The target was a SWIM-type domain-containing protein from Thermoprotei.

Target sequence: MPRSALTHAMSEARHNREAMNRIISKAAWLILDGRVIRISDIMYYVMGRKNRHIVRVDGGKLVCTCEGFKERGICSHVVAVSTVMWLSSGYEYLDEWVRARVERELKLLGRQPIR

Starting nanobody, numbered sequentially along the chain: QVQLVESGGGMVQPGGSLRLSCAASGFPDDPYFESWVRRAPGKGPEWVSTIVNDDGATYYADSVKGRFTISRDNAKNTLYLQMNSLKPEDTALYYCARMSVDVTTFPISHYWGQGTQVTVSS

In silico complex, binder last:
Amino acid sequence: MPRSALTHAMSEARHNREAMNRIISKAAWLILDGRVIRISDIMYYVMGRKNRHIVRVDGGKLVCTCEGFKERGICSHVVAVSTVMWLSSGYEYLDEWVRARVERELKLLGRQPIR
Amino acid sequence: QVQLVESGGGMVQPGGSLRLSCAASGFPDDPYFESWVRRAPGKGPEWVSTIVNDDGATYYADSVKGRFTISRDNAKNTLYLQMNSLKPEDTALYYCARMSVDVTTFPISHYWGQGTQVTVSS
Repeated sequence: MPRSALTHAMSEARHNREAMNRIISKAAWLILDGRVIRISDIMYYVMGRKNRHIVRVDGGKLVCTCEGFKERGICSHVVAVSTVMWLSSGYEYLDEWVRARVERELKLLGRQPIR
Repeated sequence: QVQLVESGGGMVQPGGSLRLSCAASGFPDDPYFESWVRRAPGKGPEWVSTIVNDDGATYYADSVKGRFTISRDNAKNTLYLQMNSLKPEDTALYYCARMSVDVTTFPISHYWGQGTQVTVSS
């Protein structure tokens, strides 16, 4: 009977898959390029290519300041932070990725002319 | 039941090679990426490598770049880690891990396998 409902659900799943693939690819890059910085147990700073975003714990859920989260309820920043929280049973991994990025950034700044 | 099962570990001498496998079963057809993470005796987990399923992008820890290659055979639903030029420092329990997002309701899910032991010694 509800053949049109099934077809709509399949089309919606395909659309969501495409969006989630983009979100997951960006989340992997954010994590592994050292762009997720833990500020506290409830707050993370996430550095995109051009923009910075705050991800925080609110009512037991992760929320983000970015427009993608406001529109969809999920974004690469939340996925990245959720994954880092899952992996960081030892804070060493988070610190190591961030430290490596900071060291790269400092070397670049130290080699640039002040002028 | 969703399951990740690692295999291919063993004992090798320094300079040797091993290929690890991680067979995935029971997972819904959701977007994901998969990683290898290792735990050496007395140490916390150390990320080794990641492959993003959709676009095939790969990432490696500096300690393994040029020696390890991550790959996936989607027809066999199996993740691989080719490990060459092995060093004693590579001795660890190696886990595969998956992060996925349900395309319908957007819950984020994380999964571990049980691990396979790699021992590199003279």

Nothing here was measured: every structure and every effect on binding is a computed prediction.

## Mutant 1: I108→H

After I108→H in CDR3, the binder showed a large loss in predicted affinity relative to the parent sequence. I108 had rested against target I74 and V79, whereas the histidine mutant could not be placed on the target with confidence. A polar ring was probably a poor match for that aliphatic patch, and isoleucine stayed.

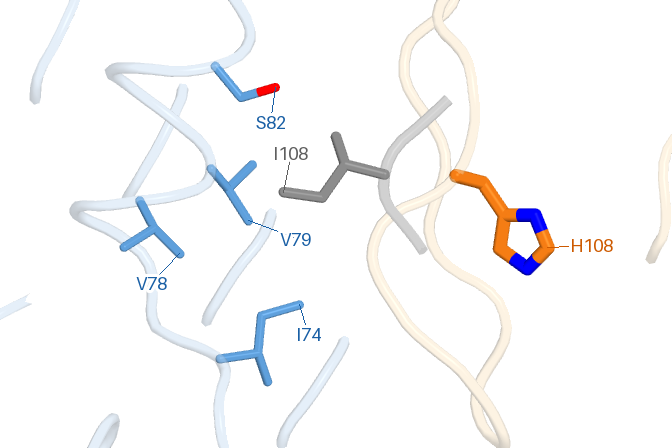
Binder I108→H near target I74, V78, V79 and S82, with the old side chain in gray, the new one in orange and target residues in blue. These views use one predicted model apiece and draw its polar contacts as dashes; some don't hold up in repeat predictions, and the text doesn't count them.

## Mutant 2: F106→L

F106→L in CDR3 seemed to hurt predicted binding and was set aside. Phenylalanine had touched target N16, M20, R72 and I74, while leucine reached only M20 and I74. Elsewhere, binder E46 no longer packed against target Y93, and binder D55 lost its hydrogen bond to target S25. The short, branched leucine may have fitted this broad patch poorly.

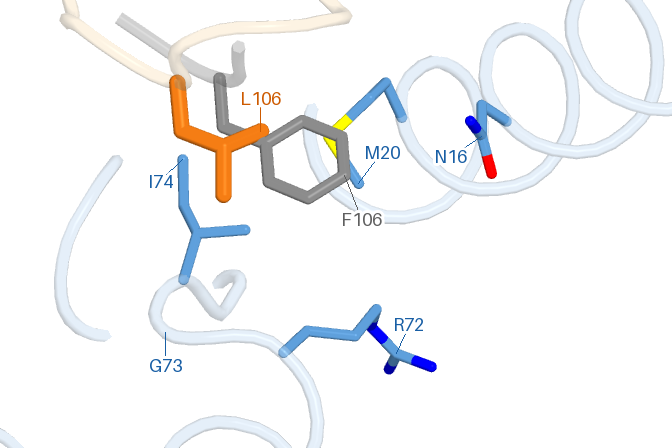
Binder F106→L with target N16, M20, R72, G73 and I74.

## Mutant 3: D29→N

For the D29→N mutant in CDR1, computed affinity stayed level with the parent sequence, which kept D29. Asparagine preserved the backbone hydrogen bond to target R17 but gave up the salt bridge, and binder Y59 lost contact with target W29. The charge pair apparently contributed little.

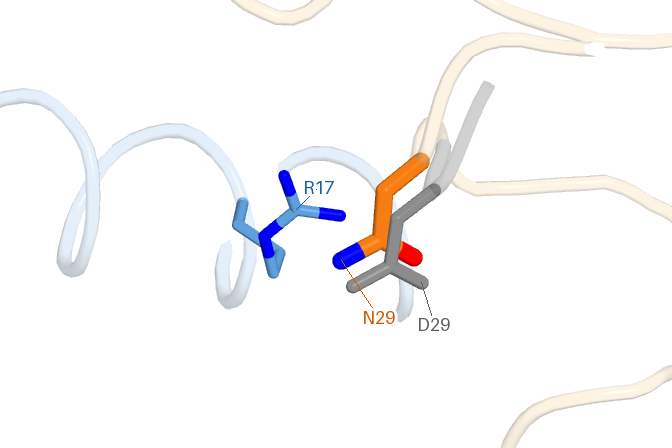
Binder D29→N beside target R17.

## Mutant 4: D54→S

After D54→S in CDR2, the binder showed a gain in predicted affinity, and this mutant became the parent sequence. Serine still lay against target N21 but lacked the hydrogen bond aspartate had made to it. Backbone hydrogen bonds from binder P45 and E46 to target Y93 also disappeared, so the contacts did not explain the gain. Possibly, stripping water from the charged aspartate cost more than its hydrogen bond repaid.

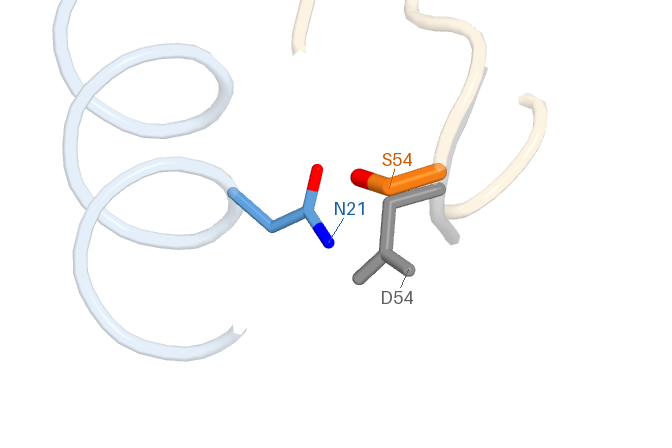
Binder D54→S beside target N21.

## Mutant 5: Y59→V

Y59→V in CDR2 appeared to weaken modelled binding, so tyrosine stayed. Its ring had spanned target W29 and L32, but valine reached only L32. Binder T50 also lost contact with target L32, and binder D55 lost its hydrogen bond to target S25, although binder W47 picked up target I31, T83 and L87. This hydrophobic surface probably suited the reach of an aromatic side chain.

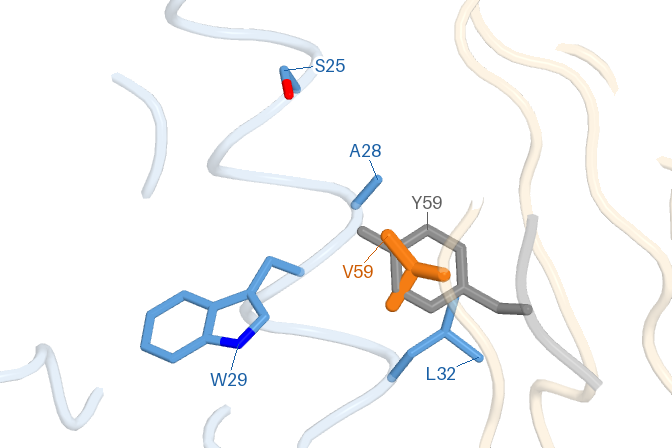
Binder Y59→V with target S25, A28, W29 and L32.

## Mutant 6: M99→V

For the M99→V mutant in CDR3, predicted affinity rose, and the replacement was carried forward. Methionine had packed against target I24 and V79, while valine only grazed those residues and target T83 and W86. Lighter contact did not account for the improvement. A compact, β-branched residue may have steadied the loop or left its neighbors more room.

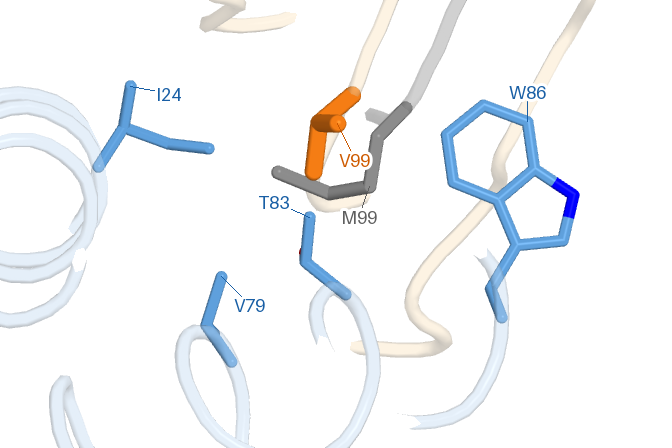
Binder M99→V with target I24, V79, T83 and W86.

## Mutant 7: S100→D

With S100→D in CDR3, the binder lost predicted affinity relative to the parent sequence, and serine was retained. Both residues barely reached target I24, so the contacts offered no explanation. One possibility is that a carboxylate was costly so near a hydrophobic surface.

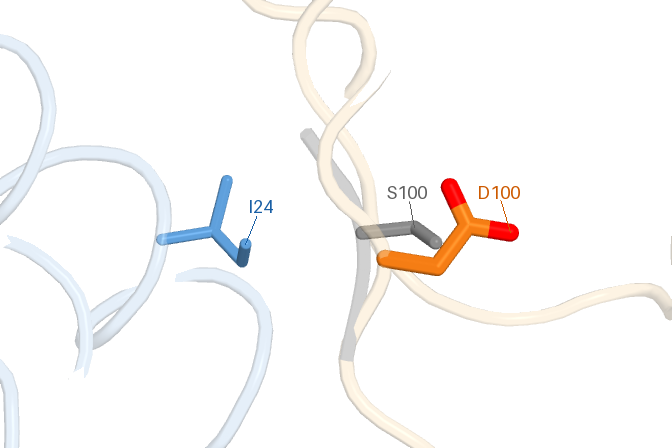
Binder S100→D near target I24.

## Mutant 8: F33→M

F33→M in CDR1 looked neutral for predicted binding and was not adopted. Methionine lay against target I24 and A28 just as phenylalanine had, suggesting that hydrophobic bulk mattered more here than aromaticity.

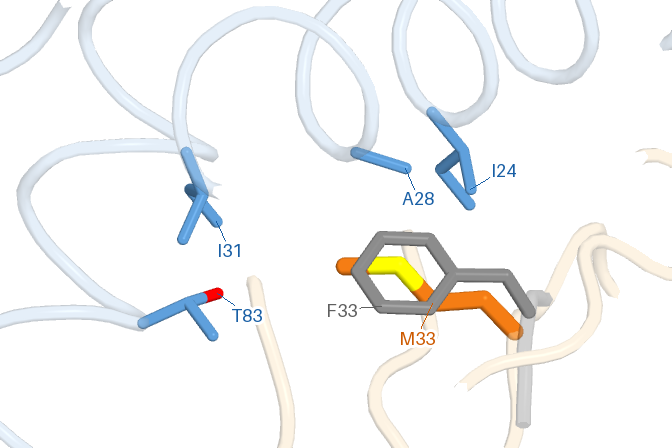
Binder F33→M with target I24, A28, I31 and T83.

## Mutant 9: Y32→H

For the Y32→H mutant in CDR1, modelled affinity held steady, and the parent sequence was unchanged. Either ring only brushed target I24, which probably left little to gain or lose.

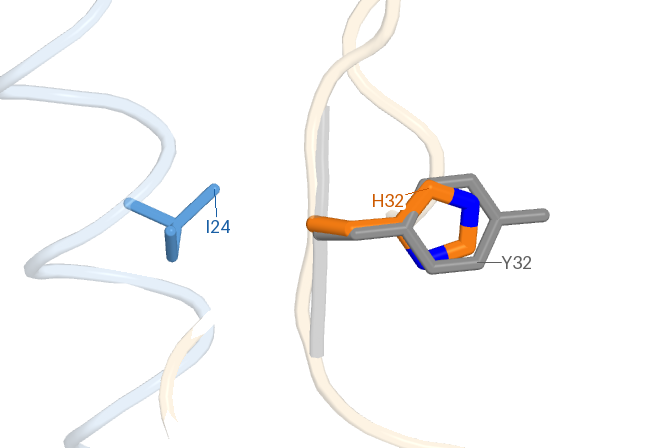
Binder Y32→H near target I24.

## Mutant 10: P107→E

After P107→E in CDR3, the binder gained predicted affinity, and glutamate entered the parent sequence. Neither residue made a lasting contact with the target. Elsewhere, binder Y59 gained contact with target A28, and binder H110 formed a hydrogen bond to the backbone of target T83. The benefit was presumably indirect, perhaps because removing proline's backbone constraint let the loop settle differently.

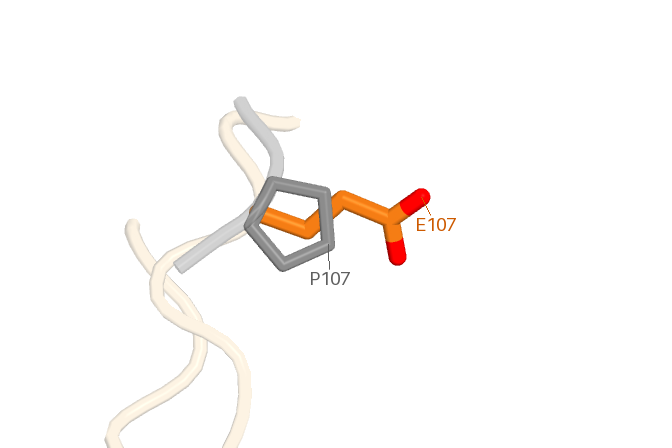
Binder P107→E, with no target residue close enough to be drawn.

## Mutant 11: D29→R

D29→R in CDR1 seemed to leave predicted binding unchanged and was not kept. In this parent sequence, D29 made only a backbone hydrogen bond to target R17. Arginine preserved it, although binder P31 lost its contact with R17. Together with the asparagine mutant, this charge reversal suggested that side-chain charge mattered little here.

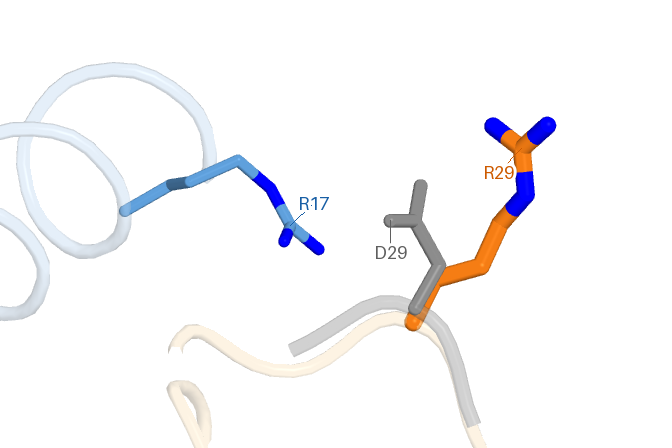
Binder D29→R beside target R17.

## Mutant 12: V103→A

For the V103→A mutant in CDR3, expected affinity stayed about the same, and valine remained. Alanine still touched target R17 but lost valine's contact with target M20 and the backbone hydrogen bond to target N16. Those interactions appeared dispensable in this setting.

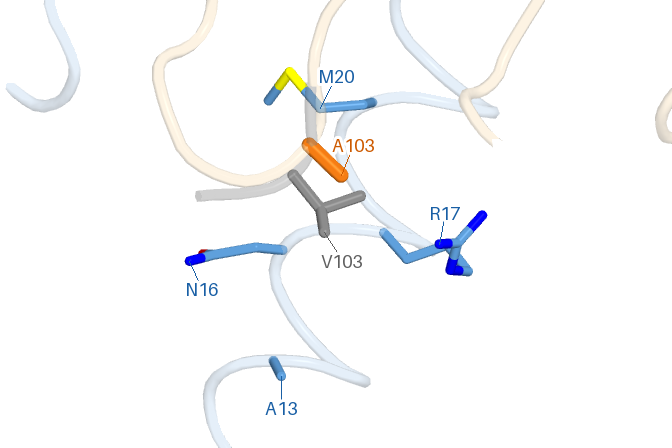
Binder V103→A with target A13, N16, R17 and M20.

## Mutant 13: Y32→F

After Y32→F in CDR1, the binder matched the parent sequence in predicted affinity, and tyrosine was retained. Phenylalanine likewise only skimmed target I24, so the hydroxyl seemed unimportant. Binder D55 gained a hydrogen bond to target S25, while binder H110 lost its bond to the backbone of target T83.

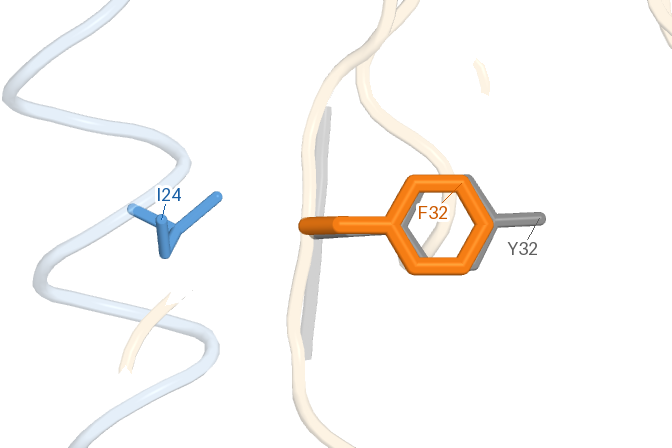
Binder Y32→F near target I24.

## Mutant 14: F106→M

F106→M in CDR3 appeared neutral for computed binding and was not carried forward. Like leucine, methionine kept target M20 and I74 while losing N16 and R72. Binder V101 gained contact with target I74, and binder H110 lost its hydrogen bond to the backbone of target T83. Losing N16 and R72 was therefore not always costly. Flexible methionine may have fitted better than leucine, though the two were tested in different parent sequences.

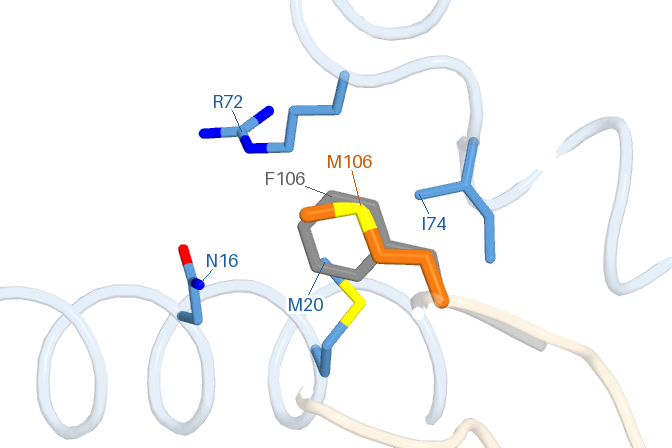
Binder F106→M with target N16, M20, R72 and I74.

## Mutant 15: D30→N

For the D30→N mutant in CDR1, predicted affinity remained level, and aspartate stayed. Both residues made only glancing contact with target R17, and binder V103 lost its backbone hydrogen bond to target N16. This second negative charge near R17 also seemed to add little.

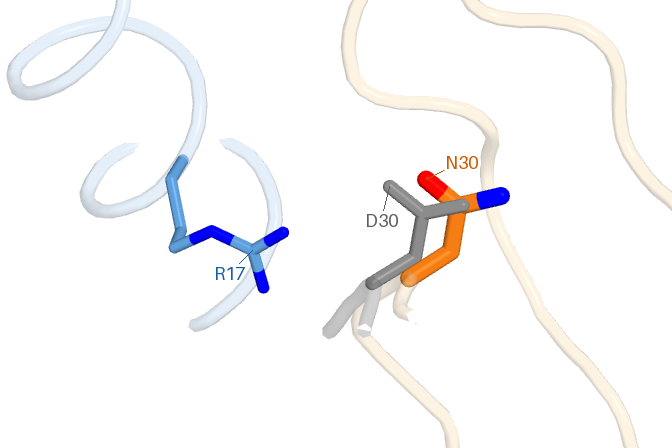
Binder D30→N near target R17.

## Mutant 16: Y111→N

After Y111→N in CDR3, modelled affinity was on a par with the parent sequence, which was left unchanged. Tyrosine had just grazed target W86, whereas asparagine made no steady contact, and binder Y59 lost its contact with target A28. Position 111 was probably too peripheral to need a large ring.

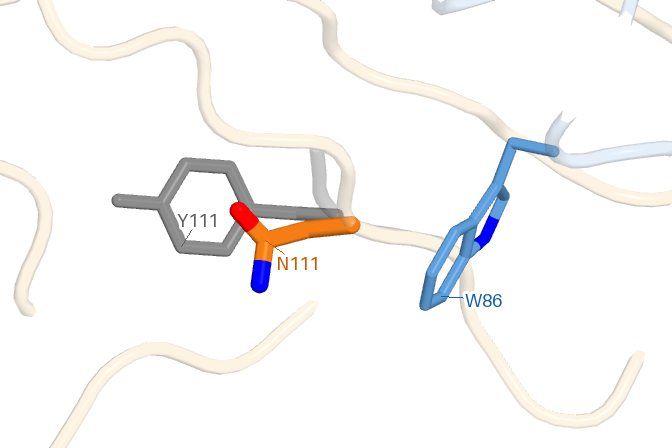
Binder Y111→N near target W86.

## The best design

The best design in the series carried D54→S/M99→V/P107→E. It was predicted to bind far better than the starting nanobody, and its interface was modelled with confidence.

Final sequence: QVQLVESGGGMVQPGGSLRLSCAASGFPDDPYFESWVRRAPGKGPEWVSTIVNSDGATYYADSVKGRFTISRDNAKNTLYLQMNSLKPEDTALYYCARVSVDVTTFEISHYWGQGTQVTVSS

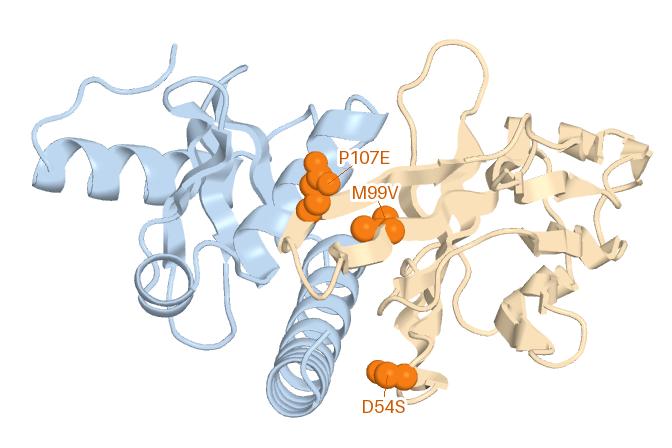
The whole final complex, with the target in pale blue, the binder in pale orange and the side chains of D54→S/M99→V/P107→E as orange spheres.

## What this target wanted from a binder

The predictions favored hydrophobic coverage of a mostly helical surface. The clearest preferences were for aliphatic I108 against target I74, V78 and V79, aromatic Y59 across target A28, W29 and L32, and phenylalanine or methionine at binder position 106 against target M20 and I74. Either of those two side chains also served at binder position 33, against target I24 and A28.

In the final model, binder W47 covered target I31, L32, T83 and L87, and binder W112 lay against target W86 and L87. Binder V101 met target M20 and I24, while binder H110 hydrogen-bonded to target T83. These positions were never varied, so their side-chain requirements remained untested.

Around this core, the predictions favored a small neutral serine at binder position 54, a compact valine at 99 and glutamate over proline at 107, none of which added a firm contact of its own. Binder positions 29, 30, 32, 103 and 111 tolerated the replacements tried, and charge pairing with target R17 brought no evident benefit. The choices predicted to weaken binding were valine at 59, aspartate at 100, leucine at 106 and, above all, histidine at 108.